Mutating an antibody against a bacterial TfoX domain

The target is a bacterial TfoX N-terminal domain-containing protein: MAPKHDGFRDFVLDQLNGLPGLTHRAMFGGYGLYCGRVFFGIIHKGRLYFKTNAATAPRYREREMKRFRPNAKQTLNTYYEVPVDVLEDAGELTIWAQQASNL

The starting antibody Fv, numbered sequentially along each chain, is: VH: QVQLQESGPGLVAPSQSLSITCTVSGFSLTSYVVNWVRQPPGKGLEWLGMIYRKGHTFYNSALKSRLSISKDNSKSQVFLKMNSLHTDDTARYYCARSKKDYIDYWGQGTTLTVSS VL: DIVLTQSPASLSASVGETVTITCRASGNIDGDLAWYQQKQGKSPQLLVYSASKLADGVPSRFSGSGSGTQYSLKINSLQPEDFGSYYCQHETYSSATFGGGTKLEIK

Structure prediction before any mutation:
Amino acid sequence: MAPKHDGFRDFVLDQLNGLPGLTHRAMFGGYGLYCGRVFFGIIHKGRLYFKTNAATAPRYREREMKRFRPNAKQTLNTYYEVPVDVLEDAGELTIWAQQASNL
Amino acid sequence: QVQLQESGPGLVAPSQSLSITCTVSGFSLTSYVVNWVRQPPGKGLEWLGMIYRKGHTFYNSALKSRLSISKDNSKSQVFLKMNSLHTDDTARYYCARSKKDYIDYWGQGTTLTVSS
Amino acid sequence: DIVLTQSPASLSASVGETVTITCRASGNIDGDLAWYQQKQGKSPQLLVYSASKLADGVPSRFSGSGSGTQYSLKINSLQPEDFGSYYCQHETYSSATFGGGTKLEIK
């Protein structure tokens, strides 16, 4: 079944219009985000998550962002929710996406 | 301090359009998301849509074709427009501010009656 | 889209009793749940956010709990001002949904 229009997905893609090589694929009941072949982000149930490592995760945690939980029993430990102030600022969001894609 | 106040026409005929204004004070529309929520008499709360600080909008999918939300940051006003009114659209209409993942302040609401 | 199912729809209780209202989500919402109180003729007011955090000025007799898909609001030692309707809510960046409400009436 083809997915319906997803207003949040379209919003995120528009905000990241300046990120070269951005593609998306259905996964986890939402969408996975790729920069080229690099999986760096997840759109799931109206929220956006980016891949992190030990150096980048603290900026998410200090903002009290949660890790991605596709269901009650799983947690993807390296994916954190993007803060709303970053999400709404296309320039800042693109910077955070570039960092996530280069880990 | 933080206040939201709705004003609207009160009574509108079916098939006409609704315009409600939410005037805010104590905060800037460039810093917060504002929601529209309605409550039919004796019934529960129904979310209608939201407008982000930079003007992006999202709507209840069941009502999206009839709704438009906009704002004027300089006047501290948020606007709800609804077309093709039915008697089922009779409700109290609220504007409400979001903080992260929840609404922290509600307006007092304004009643719309759709009747011939 | 997430659907929130509240129970019971109505509840009668006496001053001094302890009551519990539940909210079940159709999918995992990971604690992103708020509770609102609405007294008759008034607008809703925030009670609890993030499942268990009390809003400023809310008496400690209110408490929220839950995880995953199941959440509760507990009101210890009911006071006369606690009667009214209660709603749970889940909000994302692009949507919000409310439970159907629970009317709490004096017995």
């Amino acid at each position: 079944m083809a997915p319906k229009h997803d207003g949040f997905r379209d919003f995120v893609l528009d905000q990241l219009n300046g990120l070269p090589g951005l593609t998306h694929r259905a996964m986890f009941g939402g969408y996975g985000l790729y920069c080229g072949r690099v999986f760096f982000g997840i759109i799931h149930k109206g929220r956006l998550y980016f891949k992190t490592n030990a150096a980048t995760a603290p900026r998410y945690r200090e903002r009290e962002m949660k890790r991605f939980r596709p269901n009650a029993k799983q947690t993807l430990n390296t994916y954190y929710e993007v803060p709303v102030d970053v999400l709404e600022d296309a320039g800042e969001l693109t910077i955070w996406a570039q960092q996530a894609s280069n880990l | 301090q933080v206040q939201l106040q709705e004003s609207g026409p009160g009574l509108v005929a079916p098939s006409q359009s609704l315009s409600i204004t939410c005037t805010v004070s104590g905060f800037s529309l460039t810093s917060y998301v504002v929601n529209w929520v309605r409550q039919p008499p004796g019934k529960g709360l129904e979310w209608l849509g939201m407008i982000y600080r930079k003007g992006h909008t999202f709507y209840n999918s069941a009502l999206k074709s009839r709704l438009s939300i906009s704002k004027d940051n300089s006047k501290s006003q948020v606007f709800l427009k609804m077309n093709s009114l039915h008697t089922d659209d009779t409700a109290r209409y609220y504007c409400a501010r979001s903080k992260k993942d929840y609404i922290d302040y509600w307006g007092q609401g304004t009643t719309l009656t759709v009747s011939s | 889209d997430i659907v929130l199912t509240q129970s019971p729809a109505s509840l009668s209780a006496s001053v001094g009793e302890t009551v519990t209202i539940t909210c079940r989500a159709s999918g995992n919402i990971d604690g992103d749940l708020a509770w609102y109180q609405q007294k008759q003729g008034k607008s809703p007011q925030l009670l609890v956010y993030s499942a268990s955090k009390l809003a400023d000025g809310v008496p400690s007799r209110f408490s929220g709990s839950g995880s995953g898909t199941q959440y509760s609001l507990k009101i210890n030692s009911l006071q006369p001002e606690d009667f009214g309707s209660y709603y749970c809510q889940h909000e994302t960046y692009s949507s919000a949904t409310f439970g159907g409400g629970t009317k709490l009436e004096i017995k």

The target site combines helical residues, including Phe8, Phe11, Val84, Leu87 and Glu88, with Arg47 on a strand and Lys45, Gly46, Lys66 and Arg69 in loops. All structures and outcomes here are computed, and none comes from an assay. Each mutant is compared with the parent, the best design so far.

What does heavy-chain His56Tyr + light-chain Asn28Asp + Glu91Asp do? It is expected to reduce affinity. In the parent, these residues meet target Phe11, Asn71 and Arg47, respectively. The mutant cannot be placed reliably, so the cause stays open.

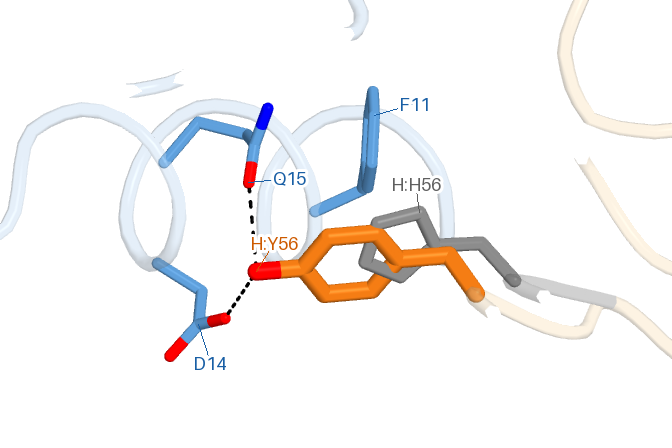
Heavy-chain His56Tyr near target Phe11, Asp14 and Gln15, with the old side chain gray, the new one orange and target residues blue. Each close-up shows one of several predicted models, with close polar atoms joined by dashes; the text follows the consensus of the predictions, so the two can differ.

How about heavy-chain Val33Ile + light-chain Gly31Asp + Thr92Ser? Predicted binding is essentially unchanged, and the parent stays. Position 33 remains off the target, 31 still only grazes target Lys66, and Ser92 rests against target Gly46 as threonine does.

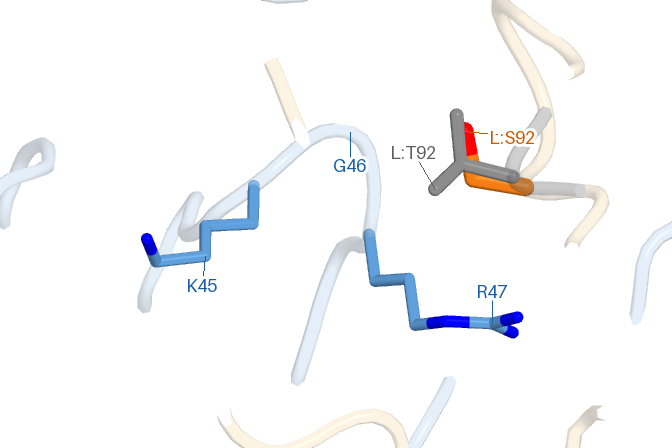
Light-chain Thr92Ser beside target Lys45, Gly46 and Arg47.

Can light-chain Tyr93Glu work? The predicted effect is negative. The tyrosine lies against target Phe8, Arg47, Val84 and Leu87, and hydrogen-bonds to Glu81 and the backbones of Gly46 and Val82. The mutant's pose is uncertain, but a charge probably suits this largely oily patch poorly.

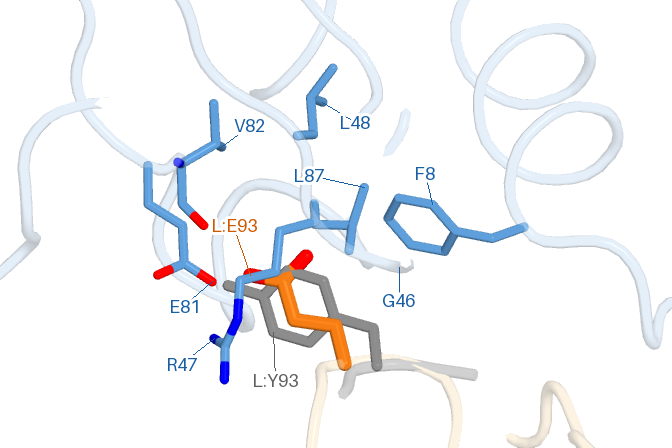
Light-chain Tyr93Glu with target Phe8, Arg47, Glu81 and Leu87.

What happens with heavy-chain Lys100Gln + light-chain Tyr93Trp + Ser94Leu? The modelled interaction gets much weaker, and no dependable pose emerges. Lys100 only skims target Arg63 and Glu64, whereas the light-chain pair both touch target Phe8. Enlarging both may crowd that surface, though no single mutation can be blamed.

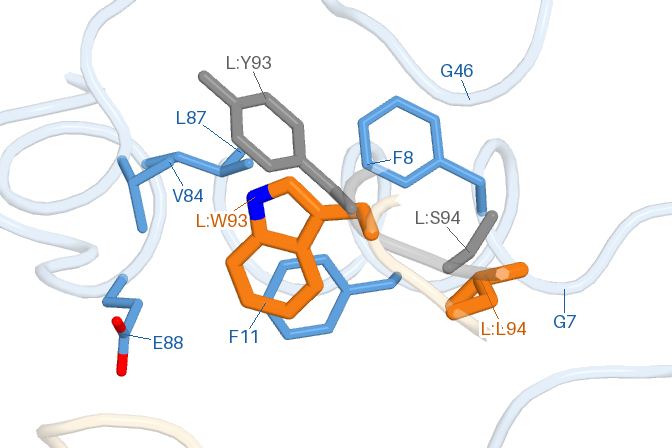
Light-chain Tyr93Trp + Ser94Leu near target Phe8, Phe11 and Leu87.

And light-chain Thr92His alone? It is predicted to be highly damaging. Threonine sits against target Gly46, where the lack of a side chain lets the binder approach the backbone closely. A ring may be too bulky there, although the mutant's placement is too uncertain to show it.

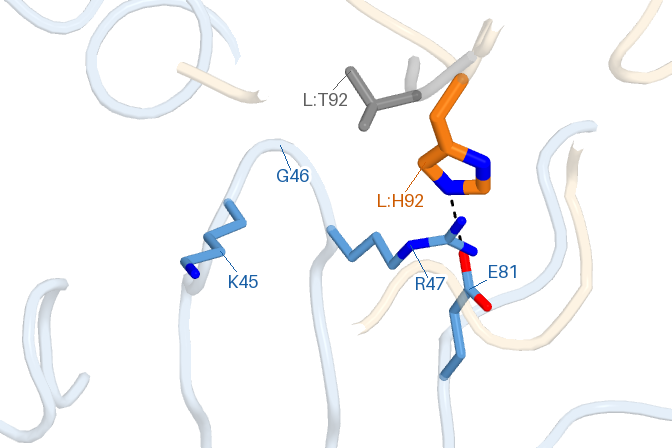
Light-chain Thr92His beside target Lys45, Gly46 and Arg47.

Where does heavy-chain Tyr52Arg + light-chain Thr92Val + Tyr93Phe lead? It is expected to enhance affinity greatly, and becomes the parent. Arg52 forms a salt bridge with target Glu88, where tyrosine only made packing contact. Val92 stays against target Gly46. Phe93 gives up the tyrosine's hydrogen bonds and Arg47 contact, and nestles among target Phe8, Phe11, Val84, Leu87 and Glu88.

Elsewhere, heavy-chain Arg53 loses its backbone hydrogen bond to target Glu88, Phe58 leaves target Phe8, and Asp101 loses its salt bridge to target Arg47. The new charge pair and hydrophobic fit plausibly outweigh these losses, but the three mutations share the credit.

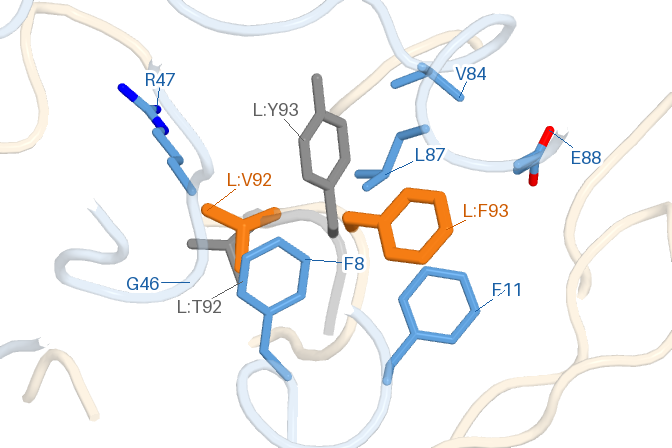
Light-chain Tyr93Phe + Thr92Val with target Phe8, Phe11, Gly46, Val84 and Leu87.

Does heavy-chain Thr57Lys matter? It is predicted to be tolerated, with no real gain, and is not kept. Threonine hardly reaches target Lys4 and lysine makes no lasting contact, so little seems to be at stake.

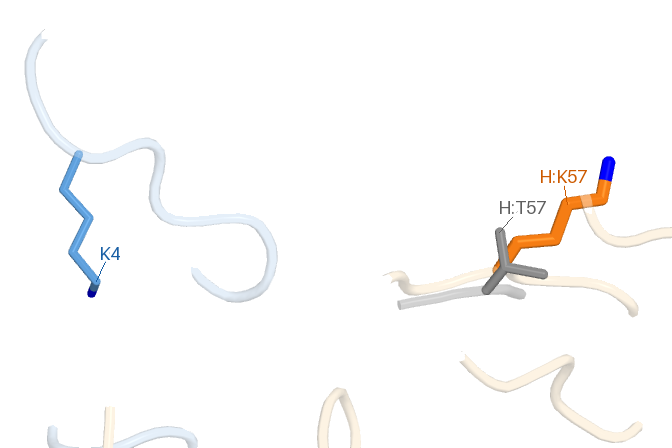
Heavy-chain Thr57Lys near target Lys4.

What comes of light-chain Ser94Ala? It is predicted to improve binding, and joins the parent. Both residues touch target Phe8, so the contacts alone do not explain the gain. Dropping a polar hydroxyl beside an aromatic ring may help.

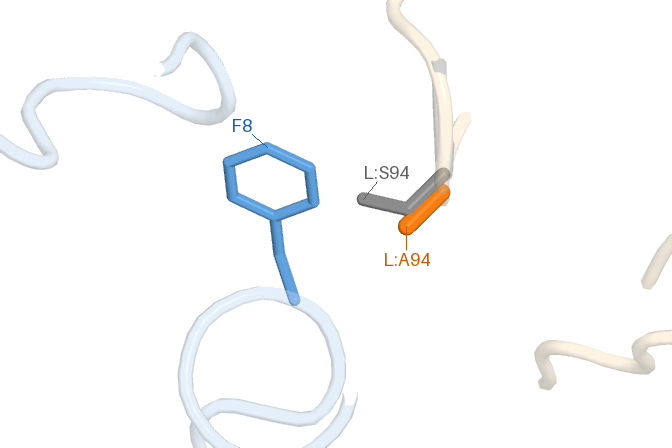
Light-chain Ser94Ala beside target Phe8.

What about light-chain Ala94Phe? The predicted effect is strongly negative. The ring touches target Phe8 and Gly46, but light-chain Val92 loses Gly46 and Ile2 loses target Lys45. Heavy-chain Arg52 and His56 gain packing against target Glu88, suggesting that the extra bulk shifts the antibody's seating.

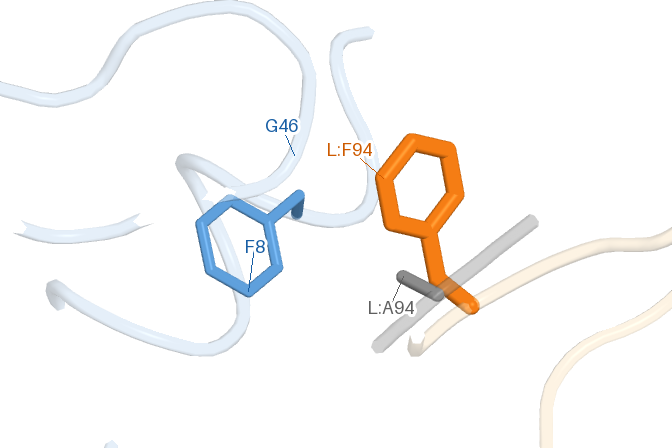
Light-chain Ala94Phe with target Phe8 and Gly46.

How does heavy-chain Phe58Leu fare? It is expected to reduce affinity sharply. Phenylalanine lies against target Phe11, while leucine touches Gly7 instead. The site appears to value the contact between two aromatic rings.

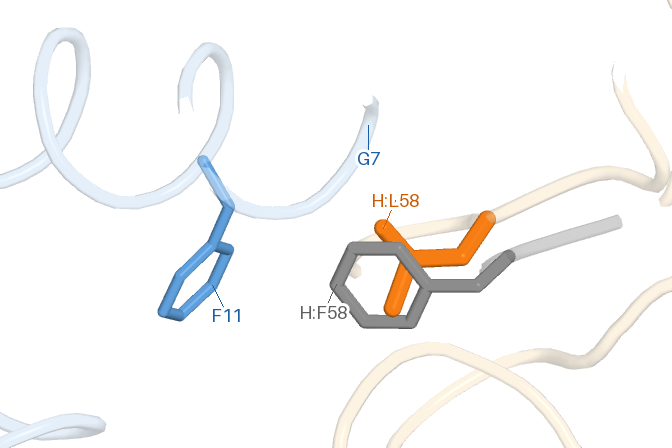
Heavy-chain Phe58Leu near target Gly7 and Phe11.

Can heavy-chain Arg53Tyr serve? The modelled interaction gets weaker. Tyrosine still leans on target Glu88, and heavy-chain Arg52 adds packing there, but the salt bridge from position 53 is gone. Packing seems a poor substitute for opposite charges.

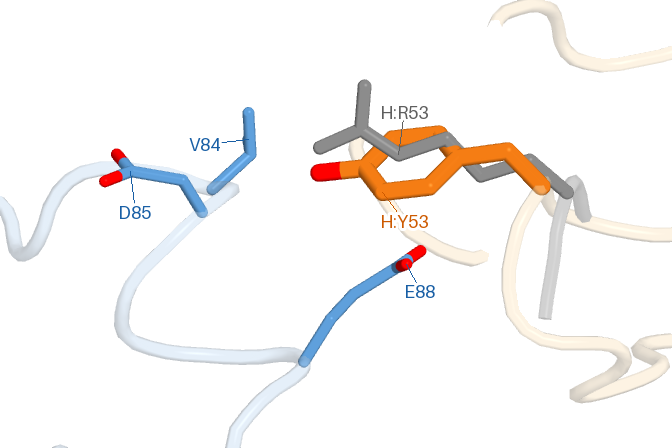
Heavy-chain Arg53Tyr near target Val84, Asp85 and Glu88.

What follows from heavy-chain Arg53Phe + light-chain Val92Ile + Phe93Tyr? It is predicted to impair binding severely. Phe53 touches target Val84 and Glu88 but cannot form the salt bridge. Ile92 loosens the contact with target Gly46, and light-chain Ile2 leaves target Lys45. Tyr93 keeps the ring's contacts and adds a hydrogen bond to target Glu88, which apparently cannot compensate.

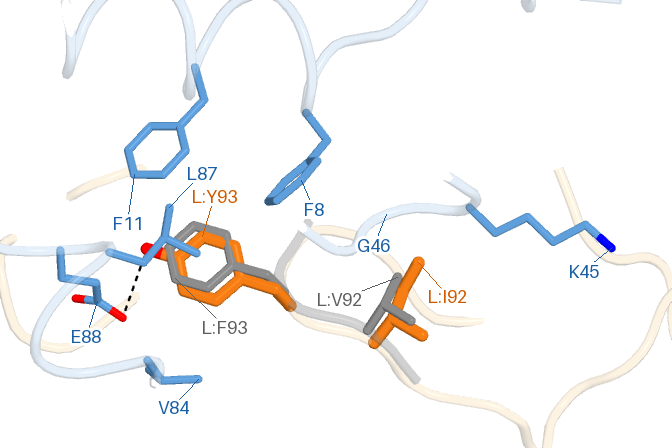
Light-chain Phe93Tyr + Val92Ile with target Phe8, Phe11, Gly46 and Glu88.

What is the effect of heavy-chain Arg53Ala + Lys54Asn + light-chain Asp32Gly? A large drop in affinity is expected. Ala53 no longer reaches target Glu88, and Gly32 only brushes target Arg47, so two salt bridges disappear, which is the likely cause. Position 54 stays marginal, and heavy-chain Phe58 picks up target Gly7.

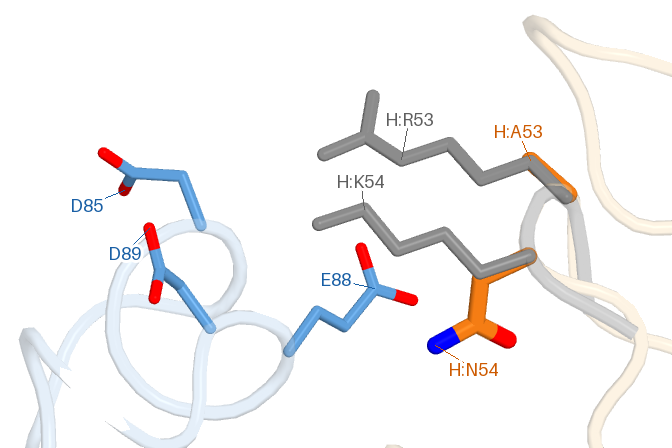
Heavy-chain Arg53Ala + Lys54Asn near target Asp85, Glu88 and Asp89.

How does light-chain Phe93Leu compare? It is predicted to be damaging. Leucine touches the same target residues, Phe8, Phe11, Val84, Leu87 and Glu88, so the contacts offer no explanation. A broad, flat ring may fill the space more fully.

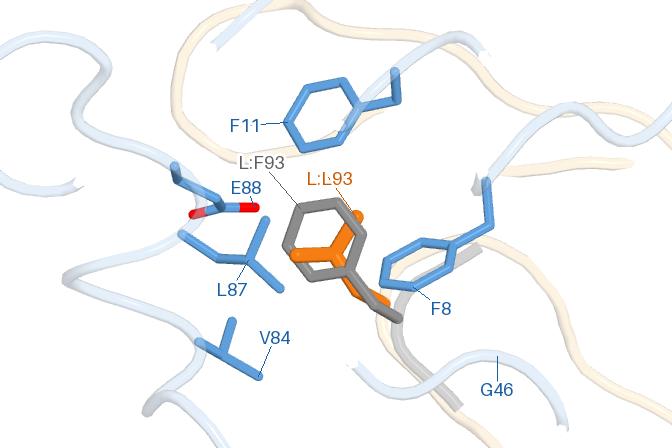
Light-chain Phe93Leu among target Phe8, Phe11, Val84 and Leu87.

What about light-chain Asp30Trp + Asp32Trp + Phe93His? The modelled interaction gets far weaker, and the complex has no trustworthy arrangement. The mutations remove the acids that pair with target Arg69 and Arg47, and make the ring at 93 more polar. Any of these could contribute.

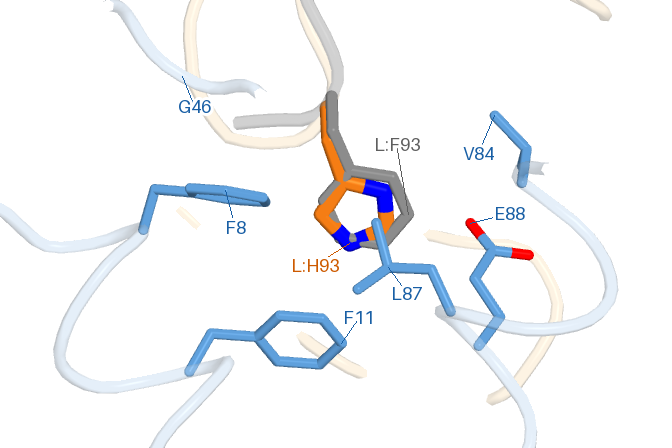
Light-chain Phe93His among target Phe8, Phe11, Val84 and Leu87.

How does light-chain Asn28Arg + Ile29Leu + Ala94Tyr turn out? The predicted effect is heavily negative. Position 28, which only grazed target Arg69, now brings a like charge close to it. Position 29 loses its backbone hydrogen bond to target Arg47. Tyr94 echoes Phe94, reaching target Gly46 while light-chain Val92 and Ile2 lose their contacts. Repulsion and crowding may both play a part.

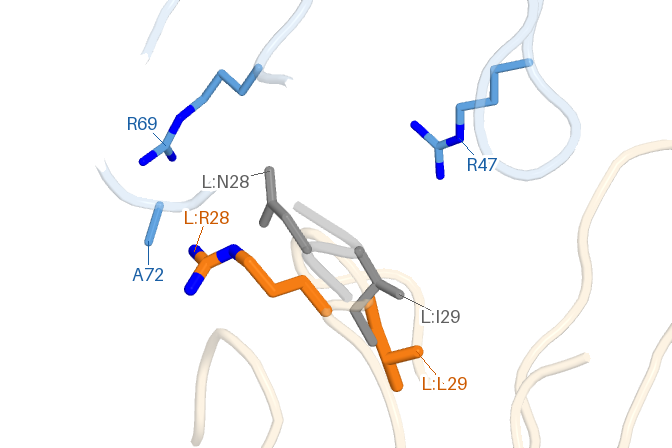
Light-chain Asn28Arg + Ile29Leu near target Arg47, Arg69 and Ala72.

What does heavy-chain Phe58Tyr + light-chain Ile29Val + Phe93Leu do? It is predicted to impair binding markedly, leaving no credible pose. In the parent, Phe58 and Phe93 both touch target Phe11, and Ile29's backbone bonds to target Arg47. Leu93 alone already lowers predicted affinity; the roles of the other two are unresolved.

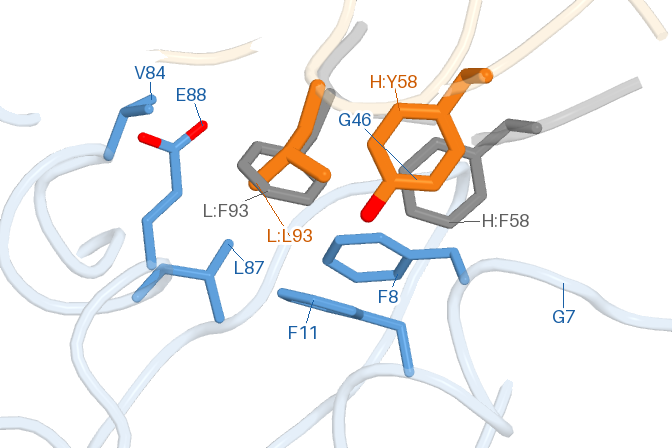
Light-chain Phe93Leu + heavy-chain Phe58Tyr with target Phe8, Phe11 and Leu87.

The best design overall carries heavy-chain Tyr52Arg + light-chain Thr92Val + Tyr93Phe + Ser94Ala. Its interface is modelled with confidence, and it is predicted to bind far better than the start.

Its sequence is: VH: QVQLQESGPGLVAPSQSLSITCTVSGFSLTSYVVNWVRQPPGKGLEWLGMIRRKGHTFYNSALKSRLSISKDNSKSQVFLKMNSLHTDDTARYYCARSKKDYIDYWGQGTTLTVSS VL: DIVLTQSPASLSASVGETVTITCRASGNIDGDLAWYQQKQGKSPQLLVYSASKLADGVPSRFSGSGSGTQYSLKINSLQPEDFGSYYCQHEVFASATFGGGTKLEIK

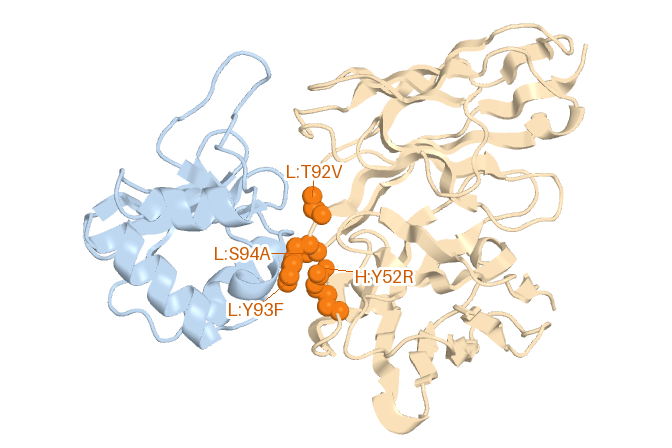
The final complex, with the target pale blue, the antibody pale orange and side chains that differ from the start as orange spheres.

For this target, the predictions favor an aromatic core flanked by complementary charges. Light-chain Phe93 covers the target's hydrophobic patch of Phe8, Phe11, Val84 and Leu87, while heavy-chain Phe58 and His56 also meet Phe11. Compact residues suit the neighboring light-chain positions, with Val92 against target Gly46 and Ala94 against target Phe8. Heavy-chain Arg52 and Arg53 pair with target Glu88, and light-chain Asp30 and Asp32 pair with target Arg69 and Arg47, the latter also bonding to the backbone of light-chain Ile29.

The predictions disfavor bulky side chains at light-chain 92 and 94, leucine in place of either phenylalanine, an acid at light-chain 93, and trading away the salt bridge at heavy-chain 53. More tentatively, since the evidence comes from combined mutations, they favor keeping both light-chain aspartates and avoiding positive charge beside target Arg69.